Shaping a minibinder for a bacterial pyrophosphokinase

The binder covers a patch of loops, helices and neighboring strands on 2-amino-4-hydroxy-6-hydroxymethyldihydropteridine pyrophosphokinase, a folate pathway enzyme from Verrucomicrobiae. This surface mixes histidines and other polar groups with acidic and nonpolar side chains.

Target sequence: MTTYLALGSNLGDRLENLREARRRLQRLAQSEIASAALYETDPVDCPAGSPPFLNTVVAFETGLAPLALLRETQQIESDLGRAAREARAVNAPRPVDLDLLVCGDQVQDSAELTLPHPRLHERRFVLAPLRDLAPALVPPTHANPVSILLEICPSPETPPVRIAEQW

Starting binder: DRVRRRSRDSRYEYWRTIRIIEKLEEAIKDNEEYLAVMISSGHSKSAIRHPKRQLEFYRRALKRAKKRLARLRRKRRRA

Co-folded model of the target and the binder:
């Protein structure tokens, strides 16, 4: 099933963190990973002085069930977090966030996993890169395609800035 | 940098806000129809929770956009 994941990083070498996460995700994929452009966004709901995020979306085919995929993405986050702590002082935050957005036609509504991502339609920093890959996609439980979801998304902050087409 | 300058233009922001309101009104209508079909098809309250939350989110966004438009109209009258 075609799966879409959001990737975000605002600590350390943000680009290398995203590239390493994609390399690890490739082991879970039954297809070559398609990647959206890179976007830089101002941190929202973060402490003052928080560095900007690099955000993107990737897509790939996988045979993993959504919950199994969630566990694998959590393992990738944990492994990259451990490597960062070993290179630096204790309690470093996670260098990358991996969020499941859409897994085929799957609808999940449990304490462990909600699909489509419950805030998909609220996050311009997710919708912009998702539009790069799948502008005509109508996520399950949604009435509109991603291109429209992005257009109507409220904009309380600076829009995400496309900074690189390829990475 | 030209895109950022255009987004600061009050005339551009005024017409952009009008367009956003029109799109939100269409999206709300589409989501109301989608939700009505789900309810008439006998879906449970838990199954309609996602579309219902989405509709409520768009309704709040529409209210905020209308308030923004009212502020922009007052600014234009004073200019």
């Amino acid at each position: 099933m075609t799966t879409y994941l959001a990737l975000g990083s605002n600590l350390g070498d943000r680009l290398e963190n995203l590239r390493e996460a994609r390399r690890r995700l490739q082991r879970l994929a039954q297809s070559e990973i398609a990647s959206a452009a890179l976007y830089e966004t101002d941190p929202v709901d973060c402490p003052a002085g928080s560095p900007p995020f690099l955000n993107t979306v990737v897509a790939f085919e996988t045979g993993l069930a959504p919950l199994a995929l969630l566990r694998e993405t959590q393992q990738i986050e944990s492994d990259l977090g451990r490597a960062a702590r070993e290179a630096r002082a204790v309690n470093a935050p996670r260098p990358v966030d991996l969020d499941l957005l859409v897994c085929g036609d799957q609808v999940q509504d449990s304490a462990e996993l909600t699909l489509p991502h419950p805030r998909l339609h609220e996050r311009r920093f997710v919708l912009a890169p998702l539009r790069d890959l799948a502008p005509a996609l109508v996520p399950p439980t949604h009435a509109n395609p991603v291109s429209i979801l992005l257009e109507i998304c409220p904009s309380p902050e600076t829009p995400p800035v496309r900074i690189a087409e390829q990475w | 940098d030209r895109v950022r300058r255009r987004s600061r233009d009050s005339r551009y922001e005024y017409w952009r806000t009008i367009r956003i309101i029109e799109k939100l009104e269409e999206a709300i209508k589409d989501n109301e129809e989608y939700l009505a079909v789900m309810i008439s098809s006998g879906h449970s309250k838990s199954a309609i929770r996602h579309p219902k939350r989405q509709l409520e989110f768009y309704r709040r966004a529409l209210k905020r956009a209308k308030k923004r438009l009212a502020r922009l109209r007052r600014k234009r009258r004073r200019a």

The minibinder has 79 residues, so every residue numbered above 100 here belongs to the target. Its first helix lies against Ala143, Asn144 and Glu151, while its second runs from Asp109 past Thr141 and His121 to Pro154. Nothing was measured at the bench: all structures and outcomes are computed predictions.

1. A61L enlarges an alanine on the second helix that only grazes the target's Pro154. The design is expected to be a stronger binder than the starting one, and the substitution is kept. Leu61 rests against Pro154, probably filling space that a methyl group leaves open. On the first helix, Asn31 gains a hydrogen bond to Asn144.

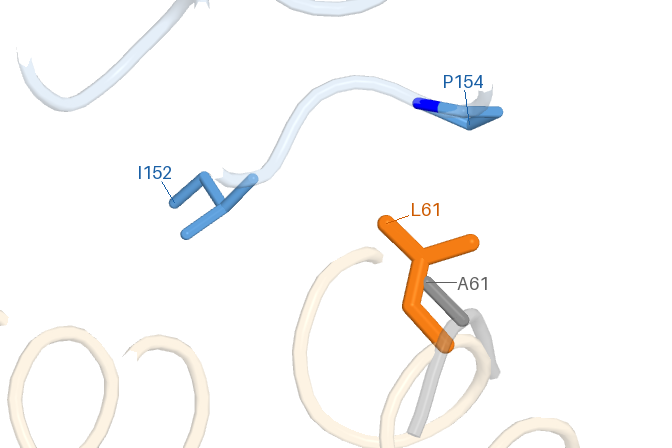
A61L near Ile152 and Pro154, with the old side chain in gray, the new one in orange and target residues in blue. Only one of the repeated predictions is pictured each time, with dashes for its possible hydrogen bonds; the text goes by what most predictions agree on, which may be fewer bonds.

2. A47E puts an acid on the second helix, where Ala47 has no lasting contact with the target. Predicted binding is about the same, so the best design so far stands. Glu47 finds no steady partner either, which may explain the indifference, although His50 picks up a contact with Thr114.

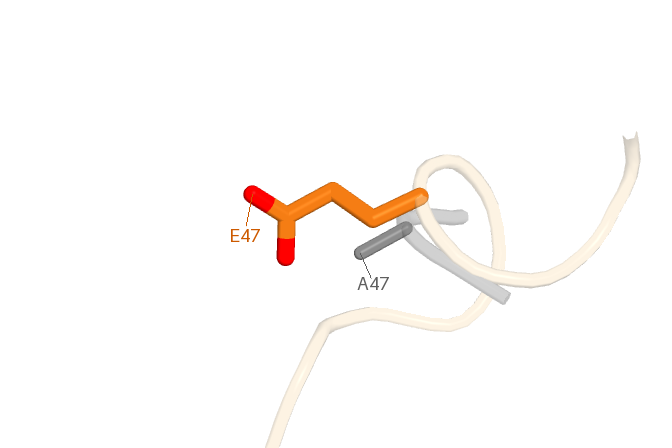
A47E, with no target residue near enough to draw.

3. A27V+Q54N alters both helices. Ala27 just reaches Asn144 and Ile152, while Gln54 lies against His121 and His142 and hydrogen-bonds to Thr141 and His142. A stronger binder is expected, and both substitutions carry forward. Val27 fits against Asn144 and Ile152, and nearby Lys23 gains contact with Ile148 and Ile152. The shorter Asn54 keeps the bond to the Thr141 backbone and trades its other contacts for a hydrogen bond to His121. Fuller packing, the new bond or both could be responsible.

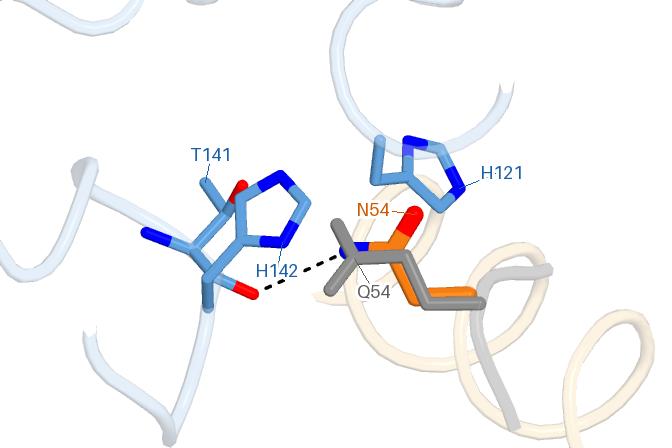
Q54N with the target's His121, Thr141 and His142.

4. R49Y replaces the second-helix arginine that forms a salt bridge with Asp109. The design is expected to bind about as well as the best so far and is not kept. Tyr49 only brushes Asp109, and His50 and Asn54 lose contacts with Thr141, while His50 gains one with Thr114. The salt bridge appears dispensable.

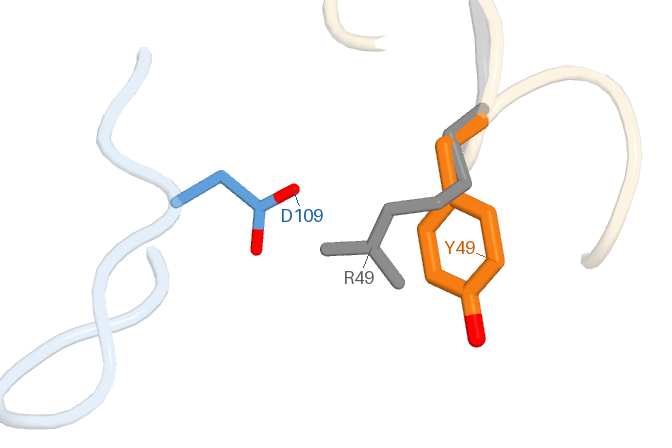
R49Y beside the target's Asp109.

5. V27H+L61M changes the valine against Asn144 and Ile152 and the leucine against Pro154. This is expected to be a much weaker binder, and it is dropped. Both new residues keep those partners, and His27 even hydrogen-bonds to Asn144. However, Asn31 loses its own bond to Asn144, and Lys23 leaves Ile148 and Ile152 for a salt bridge with Glu151. The bulkier histidine may disturb its neighbors, though the flexible methionine could share the blame.

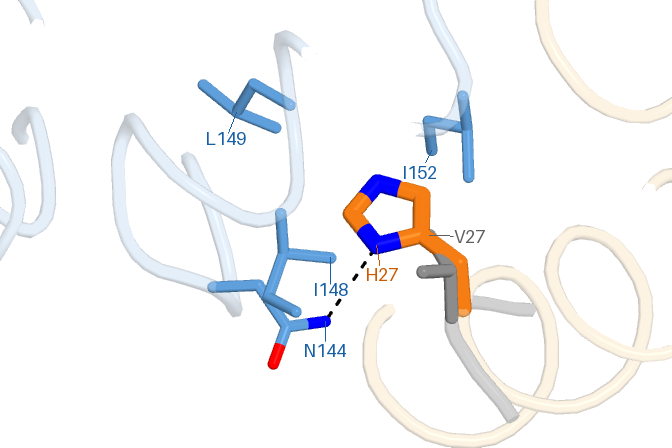
V27H among the target's Asn144, Ile148, Leu149 and Ile152.

6. D30Y+H50E replaces Asp30, which hydrogen-bonds to Asn144 from the first helix, and His50, which bonds to Asp109 and touches Thr141 from the second. The pair is expected to make a far weaker binder and is discarded. The binder cannot be placed reliably on the target, so its new contacts are unknown. Glu50 may repel Asp109, or Tyr30 may disrupt the bonding at Asn144.

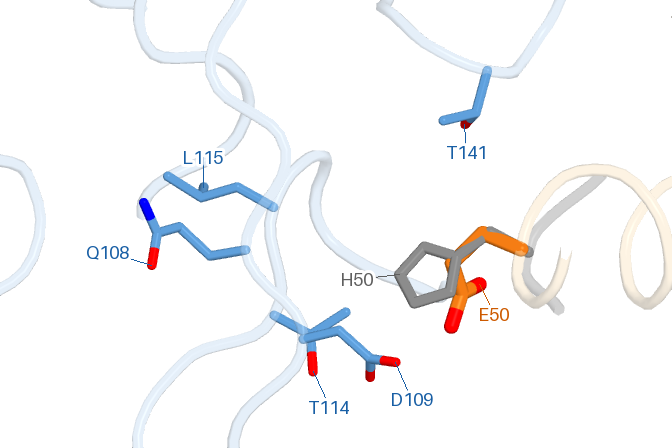
H50E with the target's Gln108, Asp109, Thr114, Leu115 and Thr141.

7. R49F+L61A exchanges the arginine paired with Asp109 and the leucine resting on Pro154. The expectation is a weaker binder, so neither substitution stays. Phe49 and Ala61 hardly reach those partners. Since design 4 tolerates an aromatic ring at position 49 and design 1 favors leucine at 61, the lost packing on Pro154 is the likelier cause.

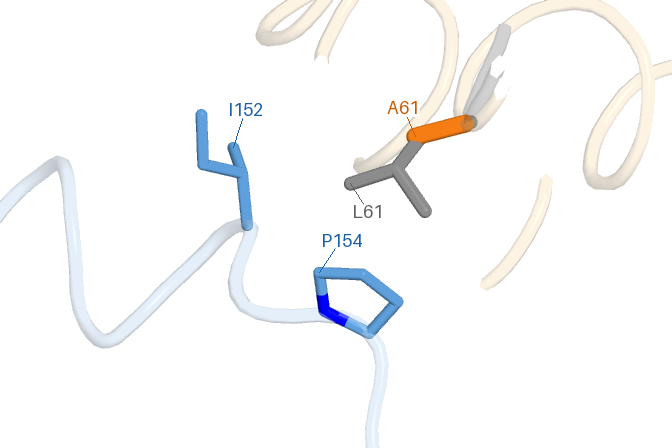
L61A near the target's Ile152 and Pro154.

8. V27A+Y34M changes two first-helix residues: Val27, against Asn144 and Ile152, and Tyr34, which covers Thr141 and Ala143 and bonds to the Thr141 backbone. Expected binding is essentially unchanged, and the pair is set aside. Ala27 makes only glancing contact and Lys23 slips off both isoleucines, while Met34 spreads across Thr141, His142 and Ala143. The methionine may offset a loss at position 27, or neither change may matter much.

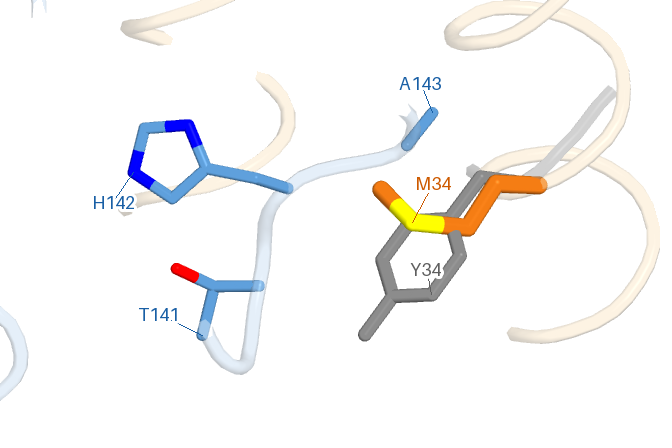
Y34M beside the target's Thr141, His142 and Ala143.

9. F57W enlarges a second-helix ring that sits against His121, Glu122 and Pro154. The design is expected to be neither a stronger nor a weaker binder, so Phe57 remains. Tryptophan touches the same residues, suggesting that the site has room for a bigger ring but little more to offer it.

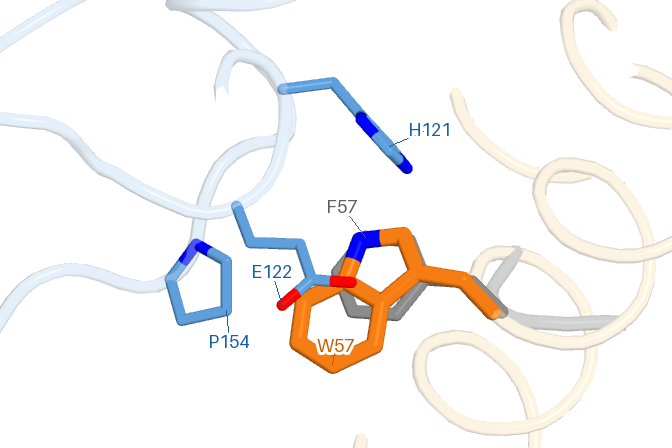
F57W with the target's His121, Glu122 and Pro154.

10. K23R+L24F alters neighbors on the first helix. Lys23 lies along Ile148, Glu151 and Ile152, and Leu24 touches Ile152. A weaker binder is expected, and the best design so far is retained. Arg23 forms a salt bridge with Glu151 but leaves Ile148. Phe24 still meets Ile152, now joined by Ile20, while Tyr58 loses contact with His121. Either larger side chain might unsettle the fit by more than the salt bridge repays.

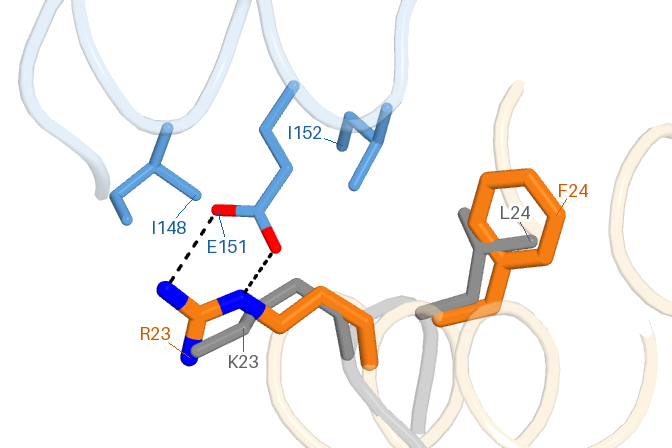
K23R+L24F near the target's Ile148, Glu151 and Ile152.

11. P51L+Y58F replaces a second-helix proline that touches Thr141 and removes the hydroxyl from a tyrosine lying against His121 and Ile152. The result is expected to be a stronger binder and becomes the best design so far. Leu51 scarcely meets Thr141, but Phe58 adds Leu149 to the ring's partners. Tyr34 and Asn54 both gain contact with His142, although Lys23 leaves Glu151 and His50 loses its hydrogen bond to Asp109. Phenylalanine may suit the nonpolar patch better, and removing proline may steady the helix; the two effects cannot be separated here.

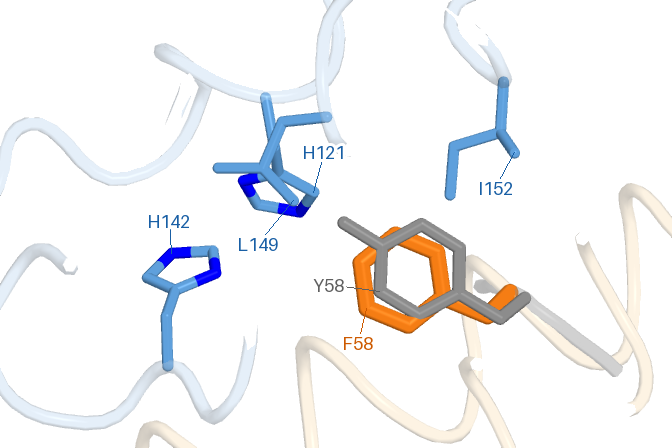
Y58F among the target's His121, His142, Leu149 and Ile152.

12. L24K swaps the first-helix leucine touching Ile152 for lysine. This design is expected to be a much weaker binder and is not carried forward. No dependable bound arrangement emerges, so there are no contacts to inspect. Plausibly, a charged group is costly against Ile152, where it would shed water without gaining a partner.

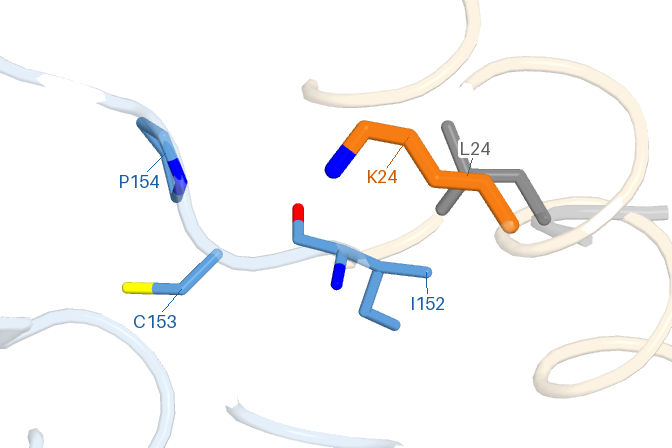
L24K, overlaid on the earlier design's pose, with the target's Ile152, Cys153 and Pro154.

13. A47E+H50N changes Ala47, which now skims Val107 and Thr141, and His50, which contacts both of these and Asp109. Predicted binding holds roughly level, and neither substitution is adopted. Glu47 leans on Val107 and Thr141, Asn50 keeps only Thr141, and Leu51 settles against that threonine too. These gains may balance the loss of the histidine's contacts.

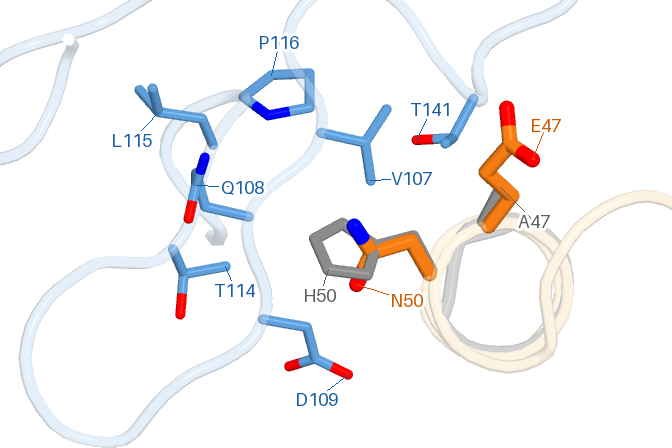
A47E+H50N with target residues including Val107, Asp109, Thr114 and Thr141.

14. L51T puts a small polar residue in place of the leucine that lightly touches Thr141. An equally good binder, more or less, is expected, so Leu51 stays. Thr51 hydrogen-bonds to the Thr141 backbone, perhaps gaining little because that bond replaces one to water.

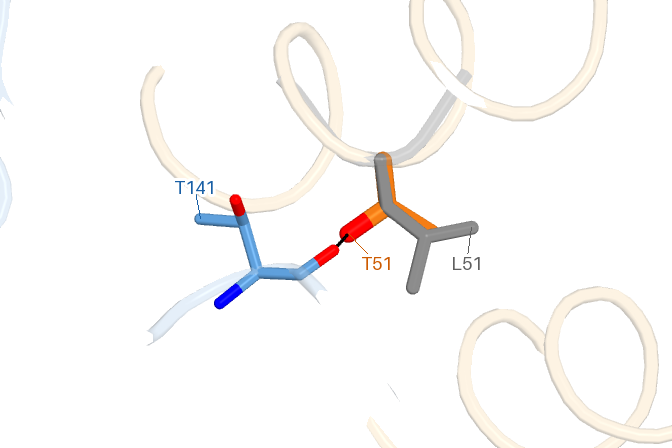
L51T beside the target's Thr141.

15. N31K replaces the first-helix asparagine that hydrogen-bonds to Asn144. It is expected to give a far weaker binder and is rejected. Lys31 still bonds to Asn144 and also reaches the His142 backbone, and Arg53 gains a salt bridge with Asp109. Yet Tyr34 loses His142 and Phe58 loses Leu149. The long, charged side chain may displace useful packing, though the contacts alone do not explain so large a drop.

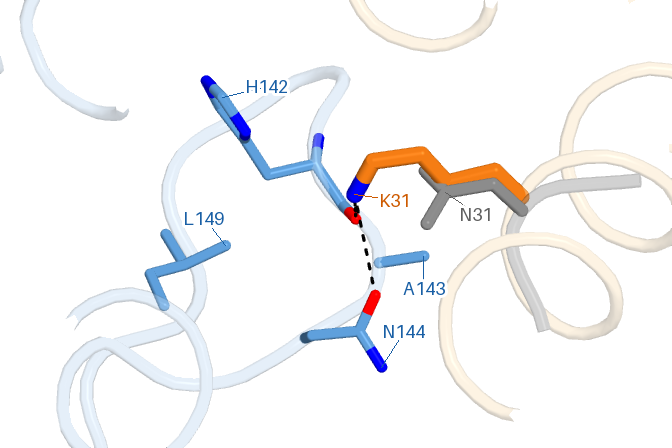
N31K with the target's His142, Ala143, Asn144 and Leu149.

The best design overall is design 11, which carries A27V+P51L+Q54N+Y58F+A61L. It is expected to be a much stronger binder than the starting design, and its interface is predicted with confidence.

Final sequence: DRVRRRSRDSRYEYWRTIRIIEKLEEVIKDNEEYLAVMISSGHSKSAIRHLKRNLEFFRRLLKRAKKRLARLRRKRRRA

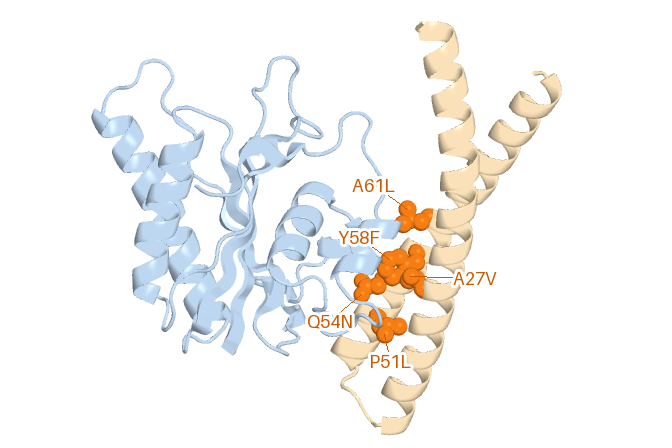
The final complex, with the target in pale blue, the binder in pale orange and side chains that differ from the start as orange spheres.

The predictions favor a binder that covers the target's Ile148, Leu149, Ile152 and Pro154 with well-fitted nonpolar groups. The clearest evidence is for leucines at binder positions 24 and 61. Val27 and Phe58 fit the same picture, though each arrives with a second substitution, and position 57 accepts phenylalanine or tryptophan. Along the target loop from Thr141 to Asn144, the favored design uses short hydrogen-bonding residues, Asp30, Asn31 and Asn54, with Tyr34 lying across the loop. Positions 47, 49 and 51 look more forgiving.

The predictions argue against lysine at 24 or 31 and alanine at 61. Less certainly, because these come in pairs, they disfavor extra bulk at 23, 24, 27 or 30 and an acid at 50 facing Asp109. An added salt bridge or hydrogen bond is not expected to make up for disturbed packing.